The target is the stress response translation initiation inhibitor YciH, and the binder is a 75-residue minibinder. The site combines a helix, neighbouring strands and their loops, offering arginines and lysines alongside glycines that leave the backbone accessible. All structures and outcomes here come from computation, and none has been measured.

Target sequence: MNHRLVYSTDHGDERRREGASAALETEARPSPDGIVRVSREKTGRRGKTVTVVRGLGGNLASIAADLRKRCGTGGTAKDGVIEIQGDHADRVVARLQEQGHQVKRSGG

Starting binder: SNKNSEEDAEELKKLLEMFEEEADELIERVRRKAGGGPITRSIVKSVLVNWFPNYVDDDDEDLEILVDLLMKRLQ

Computed backbone of the complex, before any changes:
């Protein structure tokens, strides 16, 4: 009578709530056609140029940090859009292509 | 015209939002520029002016706000 009850219950590692939903809310969704678009735009009352990236998916904060370092200026990652101060469109396009994105210049 | 207070307030809000998101990088750059020496307001101003060229100049009141905020974080 060697009744071995090997019932290894999955104790539910209690990881169903690990903050993943907050991380998902900060990740941008890529454009439907998979193309990242980079443009030059004017912002603020000074009329200064910013480089704008639209259509990029994933963790925009991380990508924006990399672009800020490469361009040496500040910028934002908000509402699915990255803005980098200054006219850095060529550098931004090159960097994003280097990272494997399909990138187009828009607005000129 | 040099007195558009609504536009100035909106630019300050955007500047403060960028500062909050980028503070860790700014701290790192200030400490690198100080090179182990004392962190002065002059060093902090230089880093901020170079990082936010579209928003602040050397004589800008918004610059002084950011300097105070960054000095607090460097403590």
């Amino acid at each position: 009578m060697n009744h071995r009850l090997v019932y290894s219950t999955d104790h539910g590692d209690e990881r169903r709530r690990e903050g993943a939903s907050a991380a998902l809310e900060t990740e941008a969704r890529p454009s439907p056609d998979g193309i990242v678009r980079v443009s030059r735009e004017k912002t603020g009352r000074r009329g200064k140029t910013v480089t704008v990236v639209r259509g990029l998916g994933g963790n925009l904060a991380s990508i924006a940090a990399d672009l800020r370092k490469r361009c040496g200026t500040g910028g934002t990652a908000k509402d699915g859009v990255i803005e980098i101060q200054g006219d850095h469109a060529d550098r931004v396009v090159a960097r994003l292509q280097e990272q494997g994105h399909q990138v187009k210049r828009s607005g000129g | 015209s040099n007195k558009n207070s609504e536009e100035d307030a909106e630019e300050l809000k955007k500047l403060l939002e960028m500062f909050e998101e980028e503070a860790d990088e700014l701290i790192e750059r200030v400490r690198r520029k100080a090179g182990g020496g004392p962190i002065t307001r002059s060093i902090v101003k230089s880093v901020l002016v170079n990082w936010f060229p579209n928003y602040v100049d050397d004589d800008d009141e918004d610059l002084e706000i950011l300097v105070d905020l960054l000095m607090k974080r460097l403590q």

Mutations always refer to the binder. Each trial is compared with the parent sequence, the best design up to that point. The starting binder has no reliably predicted position on the target.

## Trial 1: E7Y, E25R

Between the parent sequence and the E7Y, E25R variant, the better predicted binder is the parent. Neither docks convincingly, so contacts cannot explain the difference. Both mutations remove an acid from the first helix, which may be unhelpful against a basic site.

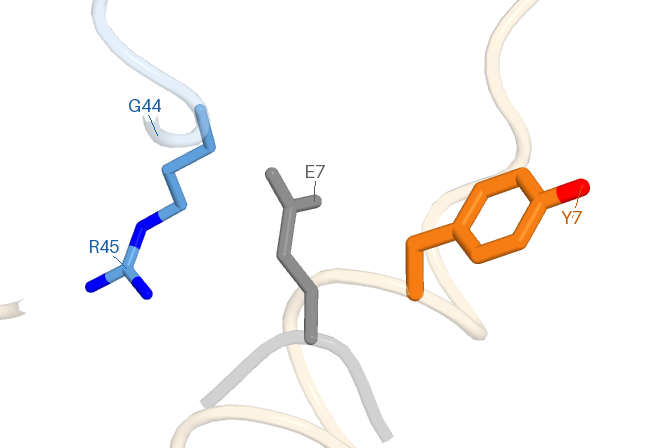
E7Y near target G44 and R45, with the old side chain in gray, the new one in orange and target residues in blue. Here and below, any dashes link polar atoms that lie close in one sampled model; the description keeps to bonds found in a majority of the models.

## Trial 2: E7K, E22K, R29Q, P53M

With E7K, E22K, R29Q and P53M, the binder is predicted to bind less readily. Its placement remains uncertain. Replacing glutamates with lysines could repel the target's positive charges, but that is only an inference. The starting sequence remains the parent.

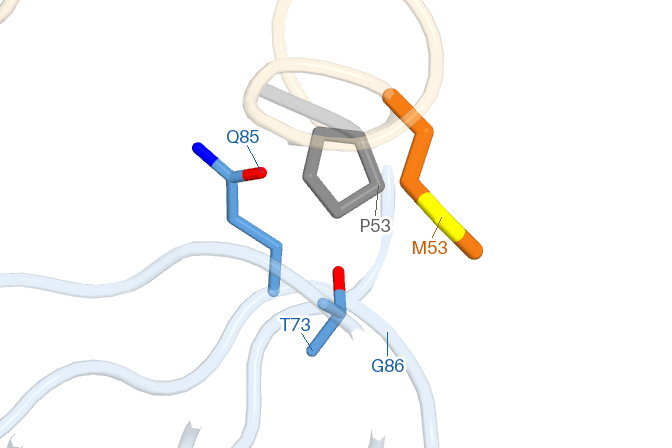
P53M near target T73, Q85 and G86, with the old binder laid onto the new pose.

## Trial 3: E11D, E22Q

The binder is altered by E11D and E22Q, and its predicted grip tightens greatly. A well-defined complex appears. In the first helix, binder Q22 lies against target R68 and hydrogen bonds to the backbone of target G75, while binder D11 makes no consistent contact.

Glutamine keeps glutamate's reach but can donate a hydrogen bond, which suits an exposed backbone. This makes E22Q the likelier cause, though it is not tested alone. Both mutations carry forward.

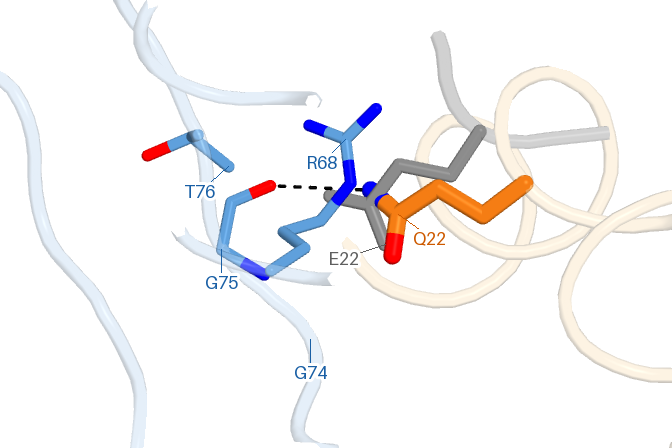
E22Q beside target R68, G74, G75 and T76.

## Trial 4: L15V, L26I, N54L, L70M

Comparing the parent sequence with the L15V, L26I, N54L, L70M variant, the prediction favors the variant. Only loop position 54 consistently touches the target. Asparagine there rests against target K48 and Q85 and hydrogen bonds to the T49 backbone. Leucine gives up that bond but extends the contact to target T43 and V50, keeping its own backbone bond to Q85. Binder Y55 loses a backbone bond to target R46.

Broader nonpolar contact may help, but so may the three helix mutations away from the interface. All four enter the parent sequence.

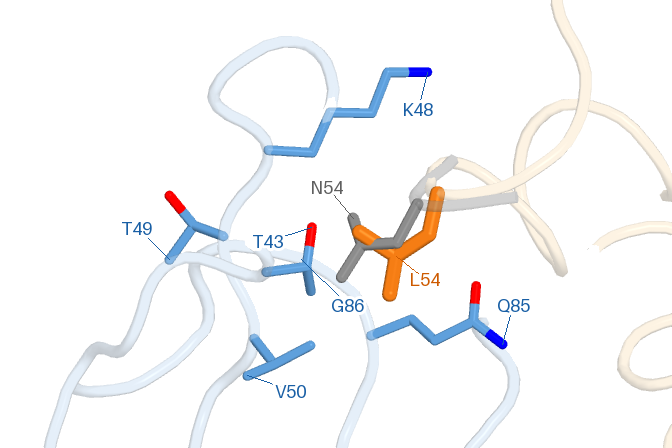
N54L among target T43, K48, T49, V50 and Q85.

## Trial 5: E10A, I27T

Carrying E10A and I27T, the binder is expected to bind less readily. Neither first-helix position has a lasting target contact before or after, so the interface offers no explanation. Threonine may support the fold less well than isoleucine, or the lost negative charge may matter.

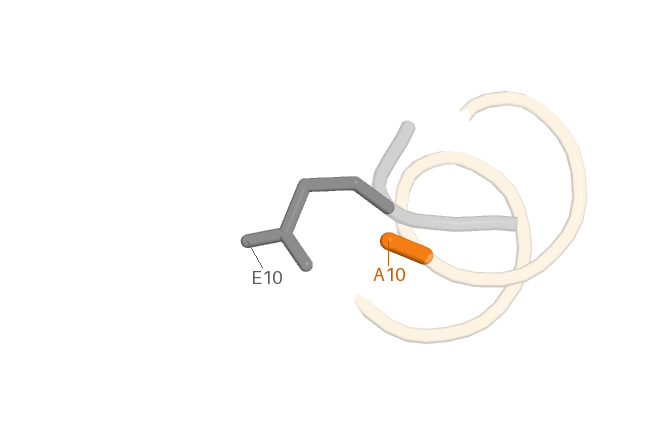
E10A, with no target residue close enough to be drawn.

## Trial 6: E25K, P53V

E25K and P53V sharply loosen the modelled grip, and the binder no longer settles in a dependable position. In the parent sequence, E25 forms a salt bridge with target R68, while loop residue P53 touches target Q85 and bonds through its backbone to target K48. Lysine would put like charges together, and valine removes proline's constraint on the loop. Either could contribute.

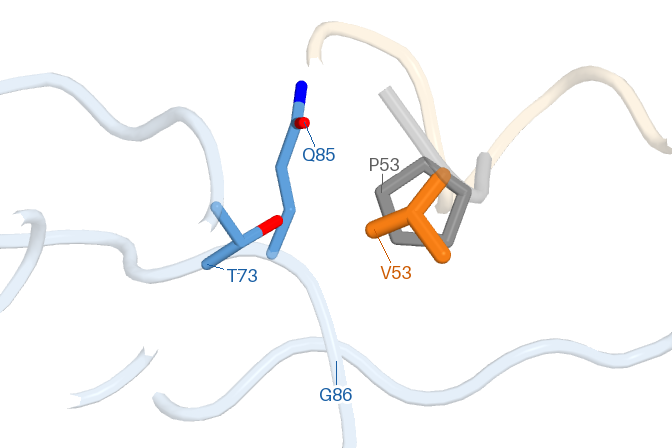
P53V near target T73, Q85 and G86.

## Trial 7: D8A, R29A

Of the parent sequence and the D8A, R29A variant, the parent is predicted to bind better. Binder D8 forms a salt bridge with target R45. At the far end of the same helix, binder R29 hydrogen bonds to the backbone of target K69 and lies against G72. Alanine is too short and nonpolar for either role, and these contacts vanish. Their separate costs are unknown.

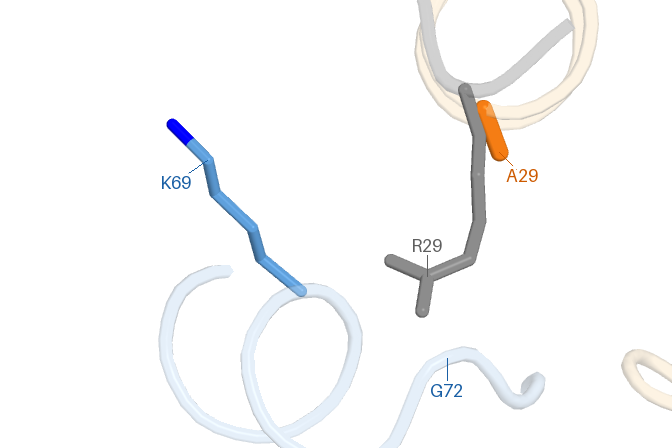
R29A beside target K69 and G72.

## Trial 8: D11Y, E25D, P53K, Y55R

With D11Y, E25D, P53K and Y55R, the binder is predicted to bind far less readily. Binder D11, which in this parent pairs with target R45, gives way to a tyrosine that merely rests against it. The shorter D25 keeps the salt bridge to target R68 and also touches K69.

In the loop, K53 retains proline's contacts and adds target G86, but R55 leaves target Q85 and only grazes K48. Binder L54 loses its hold on target K48 and Q85. New contacts, from binder M18 to target Q85 and binder D59 to target K48, evidently do not compensate. Lost acidity and a disturbed loop are plausible causes.

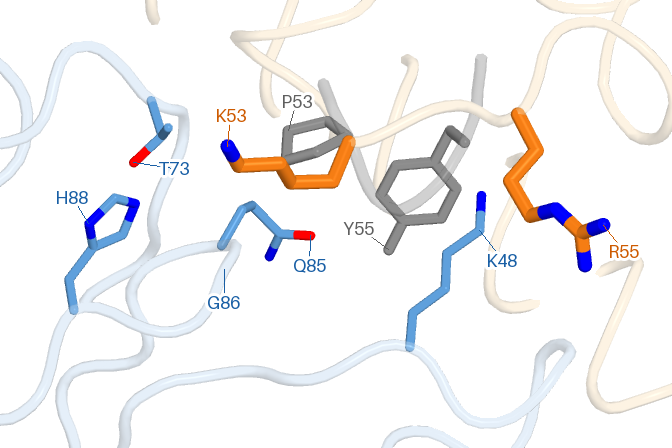
P53K and Y55R near target K48, T73, Q85, G86 and H88.

## Trial 9: P53R, L54A

P53R and L54A leave the predicted grip about as it was. Alanine loses leucine's contacts with target T43, K48 and V50 but keeps those with Q85. R53 adds a backbone bond to target Q85 and touches G86. Binder N50 gains a bond to the target G72 backbone, and binder W51 a backbone bond to target Q85.

These gains may offset the smaller side chain. Neither P53 nor L54 is indispensable, but the parent sequence stays.

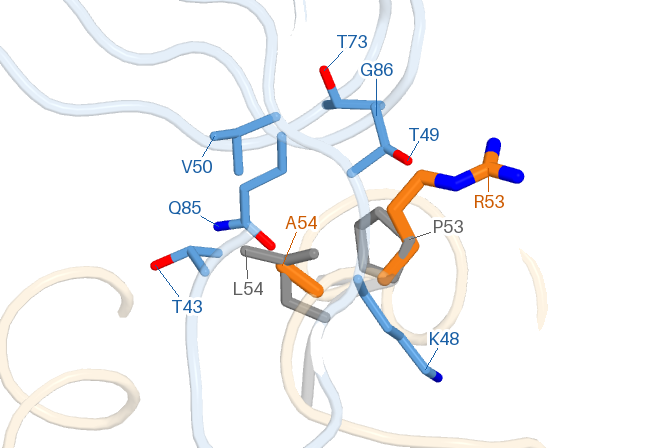
P53R and L54A near target T43, K48, V50, Q85 and G86.

## Trial 10: Q22D, W51Q, F52L, Y55L

Between the parent sequence and the Q22D, W51Q, F52L, Y55L variant, the parent is by far the better predicted binder. The variant cannot be placed with confidence.

Binder W51, in the second helix, normally covers target R68, G72, T73 and G74, with backbone bonds to T73 and G74. Glutamine lacks the broad ring that suits this glycine-rich surface. Aspartate at 22 is shorter than glutamine and cannot donate a side-chain hydrogen bond. Binder F52 only brushes target Q85, and Y55 rests against it. Positions 22 and 51 are the stronger suspects, though neither is isolated.

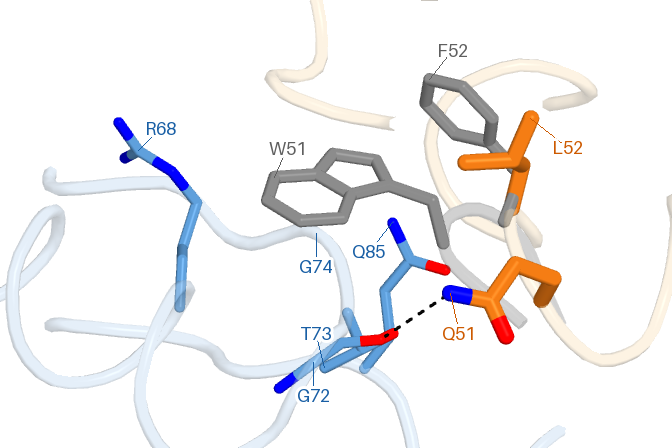
W51Q and F52L near target R68, G72, T73, G74 and Q85.

## Trial 11: Q22D, E28D, L54R, V56I

Bearing Q22D, E28D, L54R and V56I, the binder is expected to bind much less readily. Its docking is again uncertain. Binder E28 has only a marginal contact with target K69, and V56 nothing persistent. R54 could bring positive charge next to target K48, where leucine sits. The recurrence of Q22D strengthens the suspicion that the bond to target G75 matters.

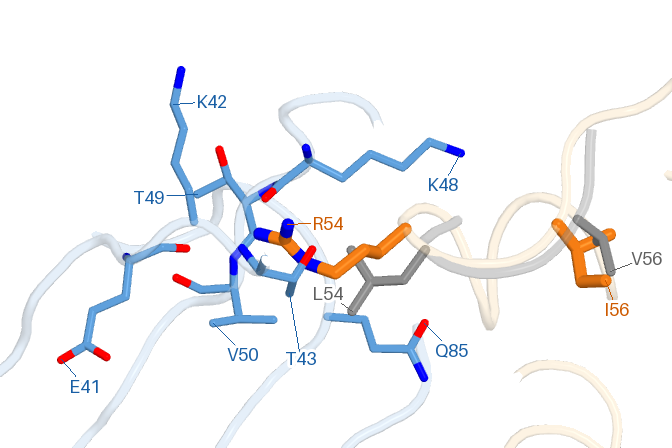
L54R and V56I near target T43, K48, V50 and Q85, with the variant laid onto the earlier design's pose.

## Trial 12: A9L, L54E

The binder is altered by A9L and L54E, and its computed grip is essentially unchanged. Position 9 stays clear of the target. E54 keeps only leucine's contact with target K48, and binder D57 loses a salt bridge to target R46. The contacts do not explain why these losses cost so little, although an acid may suit the basic surroundings. The parent sequence is retained.

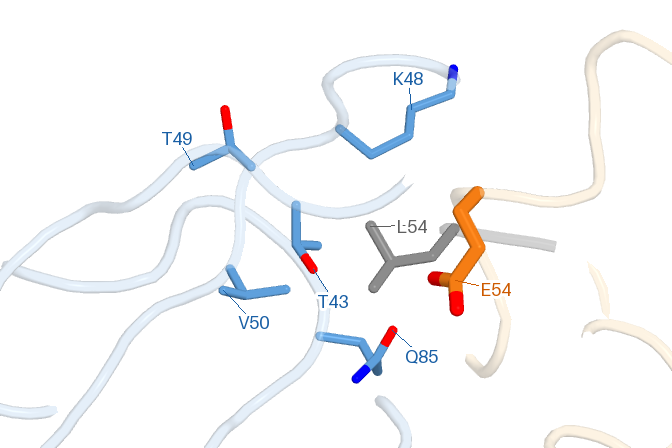
L54E among target T43, K48, T49, V50 and Q85.

## Trial 13: E7S, R29Q, W51M, V56A

Set against the E7S, R29Q, W51M, V56A variant, the parent sequence is predicted to bind far better. The variant has no well-defined placement. Serine cannot reproduce binder E7's salt bridge to target R45, glutamine has less reach than R29 toward the target K69 backbone, and methionine lacks W51's flat face. Binder V56 has no regular contact to lose. Several anchors change together, so none can take the blame alone.

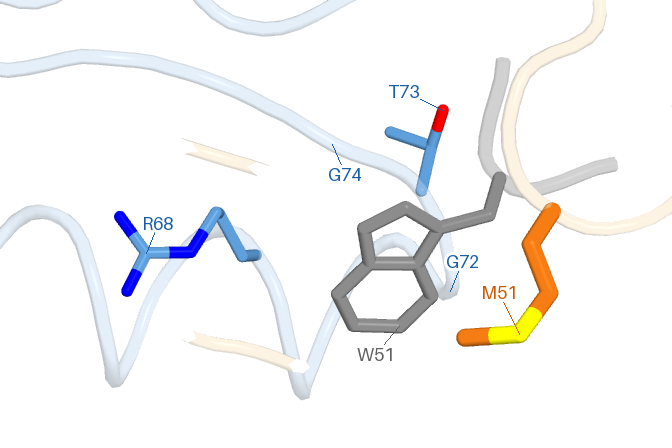
W51M against target R68, G72, T73 and G74.

## Trial 14: P53T, Y55F

With P53T and Y55F, the binder is predicted to bind much as before. T53 trades proline's backbone bond to target K48 for backbone and side-chain bonds to target Q85. F55 loses tyrosine's contact with Q85, and binder L54 loses its contacts with both K48 and Q85, while binder M18 now reaches Q85. The loop seems able to engage this glutamine in different ways. Neither mutation is kept.

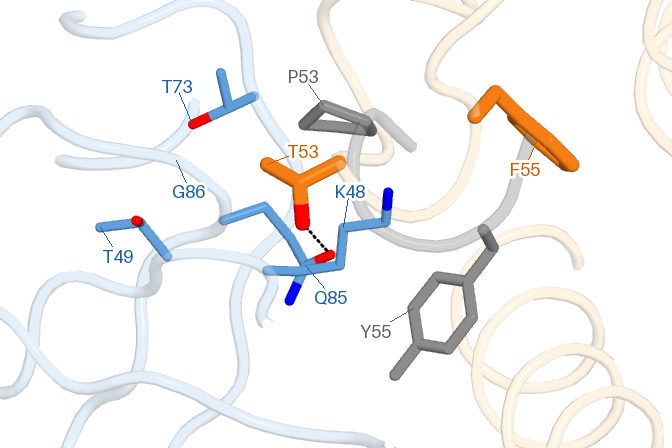
P53T and Y55F near target K48, T49, T73, Q85 and G86.

## Trial 15: Y55H, D60S

Y55H and D60S tighten the predicted grip. Where tyrosine simply lies against target Q85, histidine hydrogen bonds to it. Its smaller ring can donate or accept a hydrogen bond, a good match for an amide. Loop position 60 has no sustained contact in either form, so H55 is the more direct explanation, though D60S may contribute. Both join the parent sequence.

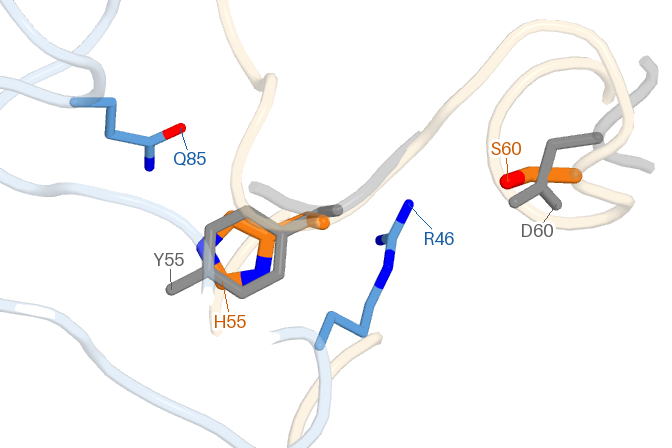
Y55H and D60S near target R46 and Q85.

## Trial 16: P53S, V56L

Of the parent sequence and the P53S, V56L variant, the better predicted binder is the parent. S53 replaces proline's close contact with target Q85 by backbone bonds to K48 and Q85. Position 56 shifts from grazing target R46 to grazing K48. Binder M18 gains contact with target G74, and binder D57 a salt bridge to target K48. These added contacts do not account for the decline.

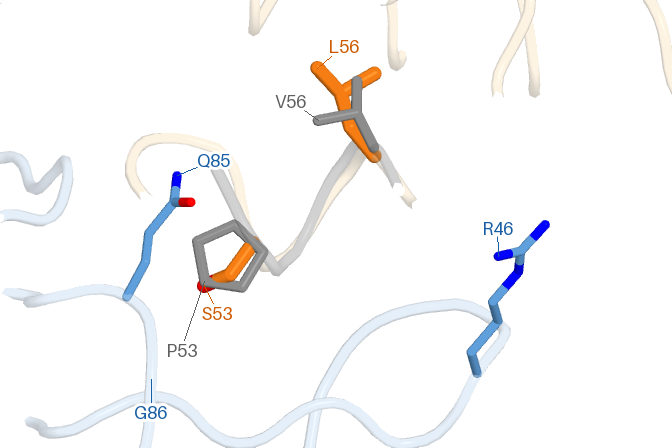
P53S and V56L near target R46, Q85 and G86.

## The resulting design

The best design comes from trial 15 and carries E11D, L15V, E22Q, L26I, N54L, Y55H, D60S and L70M. It is predicted to bind far better than the start, with a confidently modelled interface.

Final binder: SNKNSEEDAEDLKKVLEMFEEQADEIIERVRRKAGGGPITRSIVKSVLVNWFPLHVDDDSEDLEILVDLMMKRLQ

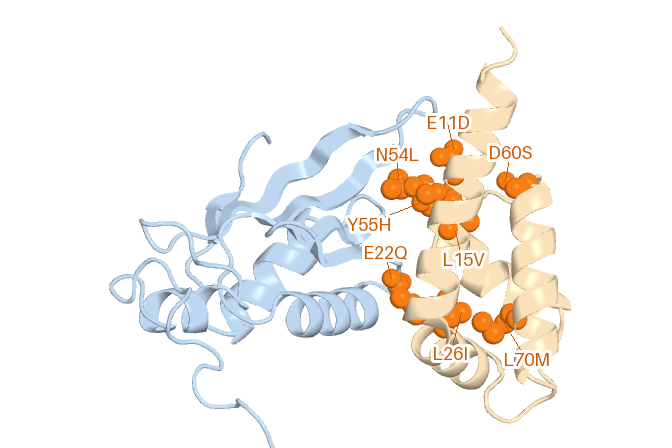
The whole final complex, with the target in pale blue, the binder in pale orange and side chains that differ from the start as orange spheres.

## What this target wants

Along the binder's first helix, the predictions favor acids facing target R45 and R68, supplied by E7 and E25. They also favor hydrogen-bond donors long enough to reach the target backbone: Q22 for G75 and R29 for K69. Binder M18 adds nonpolar contact with target T76, and W51 provides a broad aromatic face over target R68 and G72 to G74.

In the binder loop, the favored arrangement surrounds target Q85 with P53, L54 and a hydrogen-bonding H55. Leucine also covers target T43, K48 and V50, but some variants with alanine or glutamate there fare about equally well.

The predictions argue against removing acids from the first helix or reversing their charge, placing an acid at 22, shortening R29 or replacing W51. Because every trial combines mutations, these preferences remain inferences, and extra contacts alone do not ensure better predicted binding.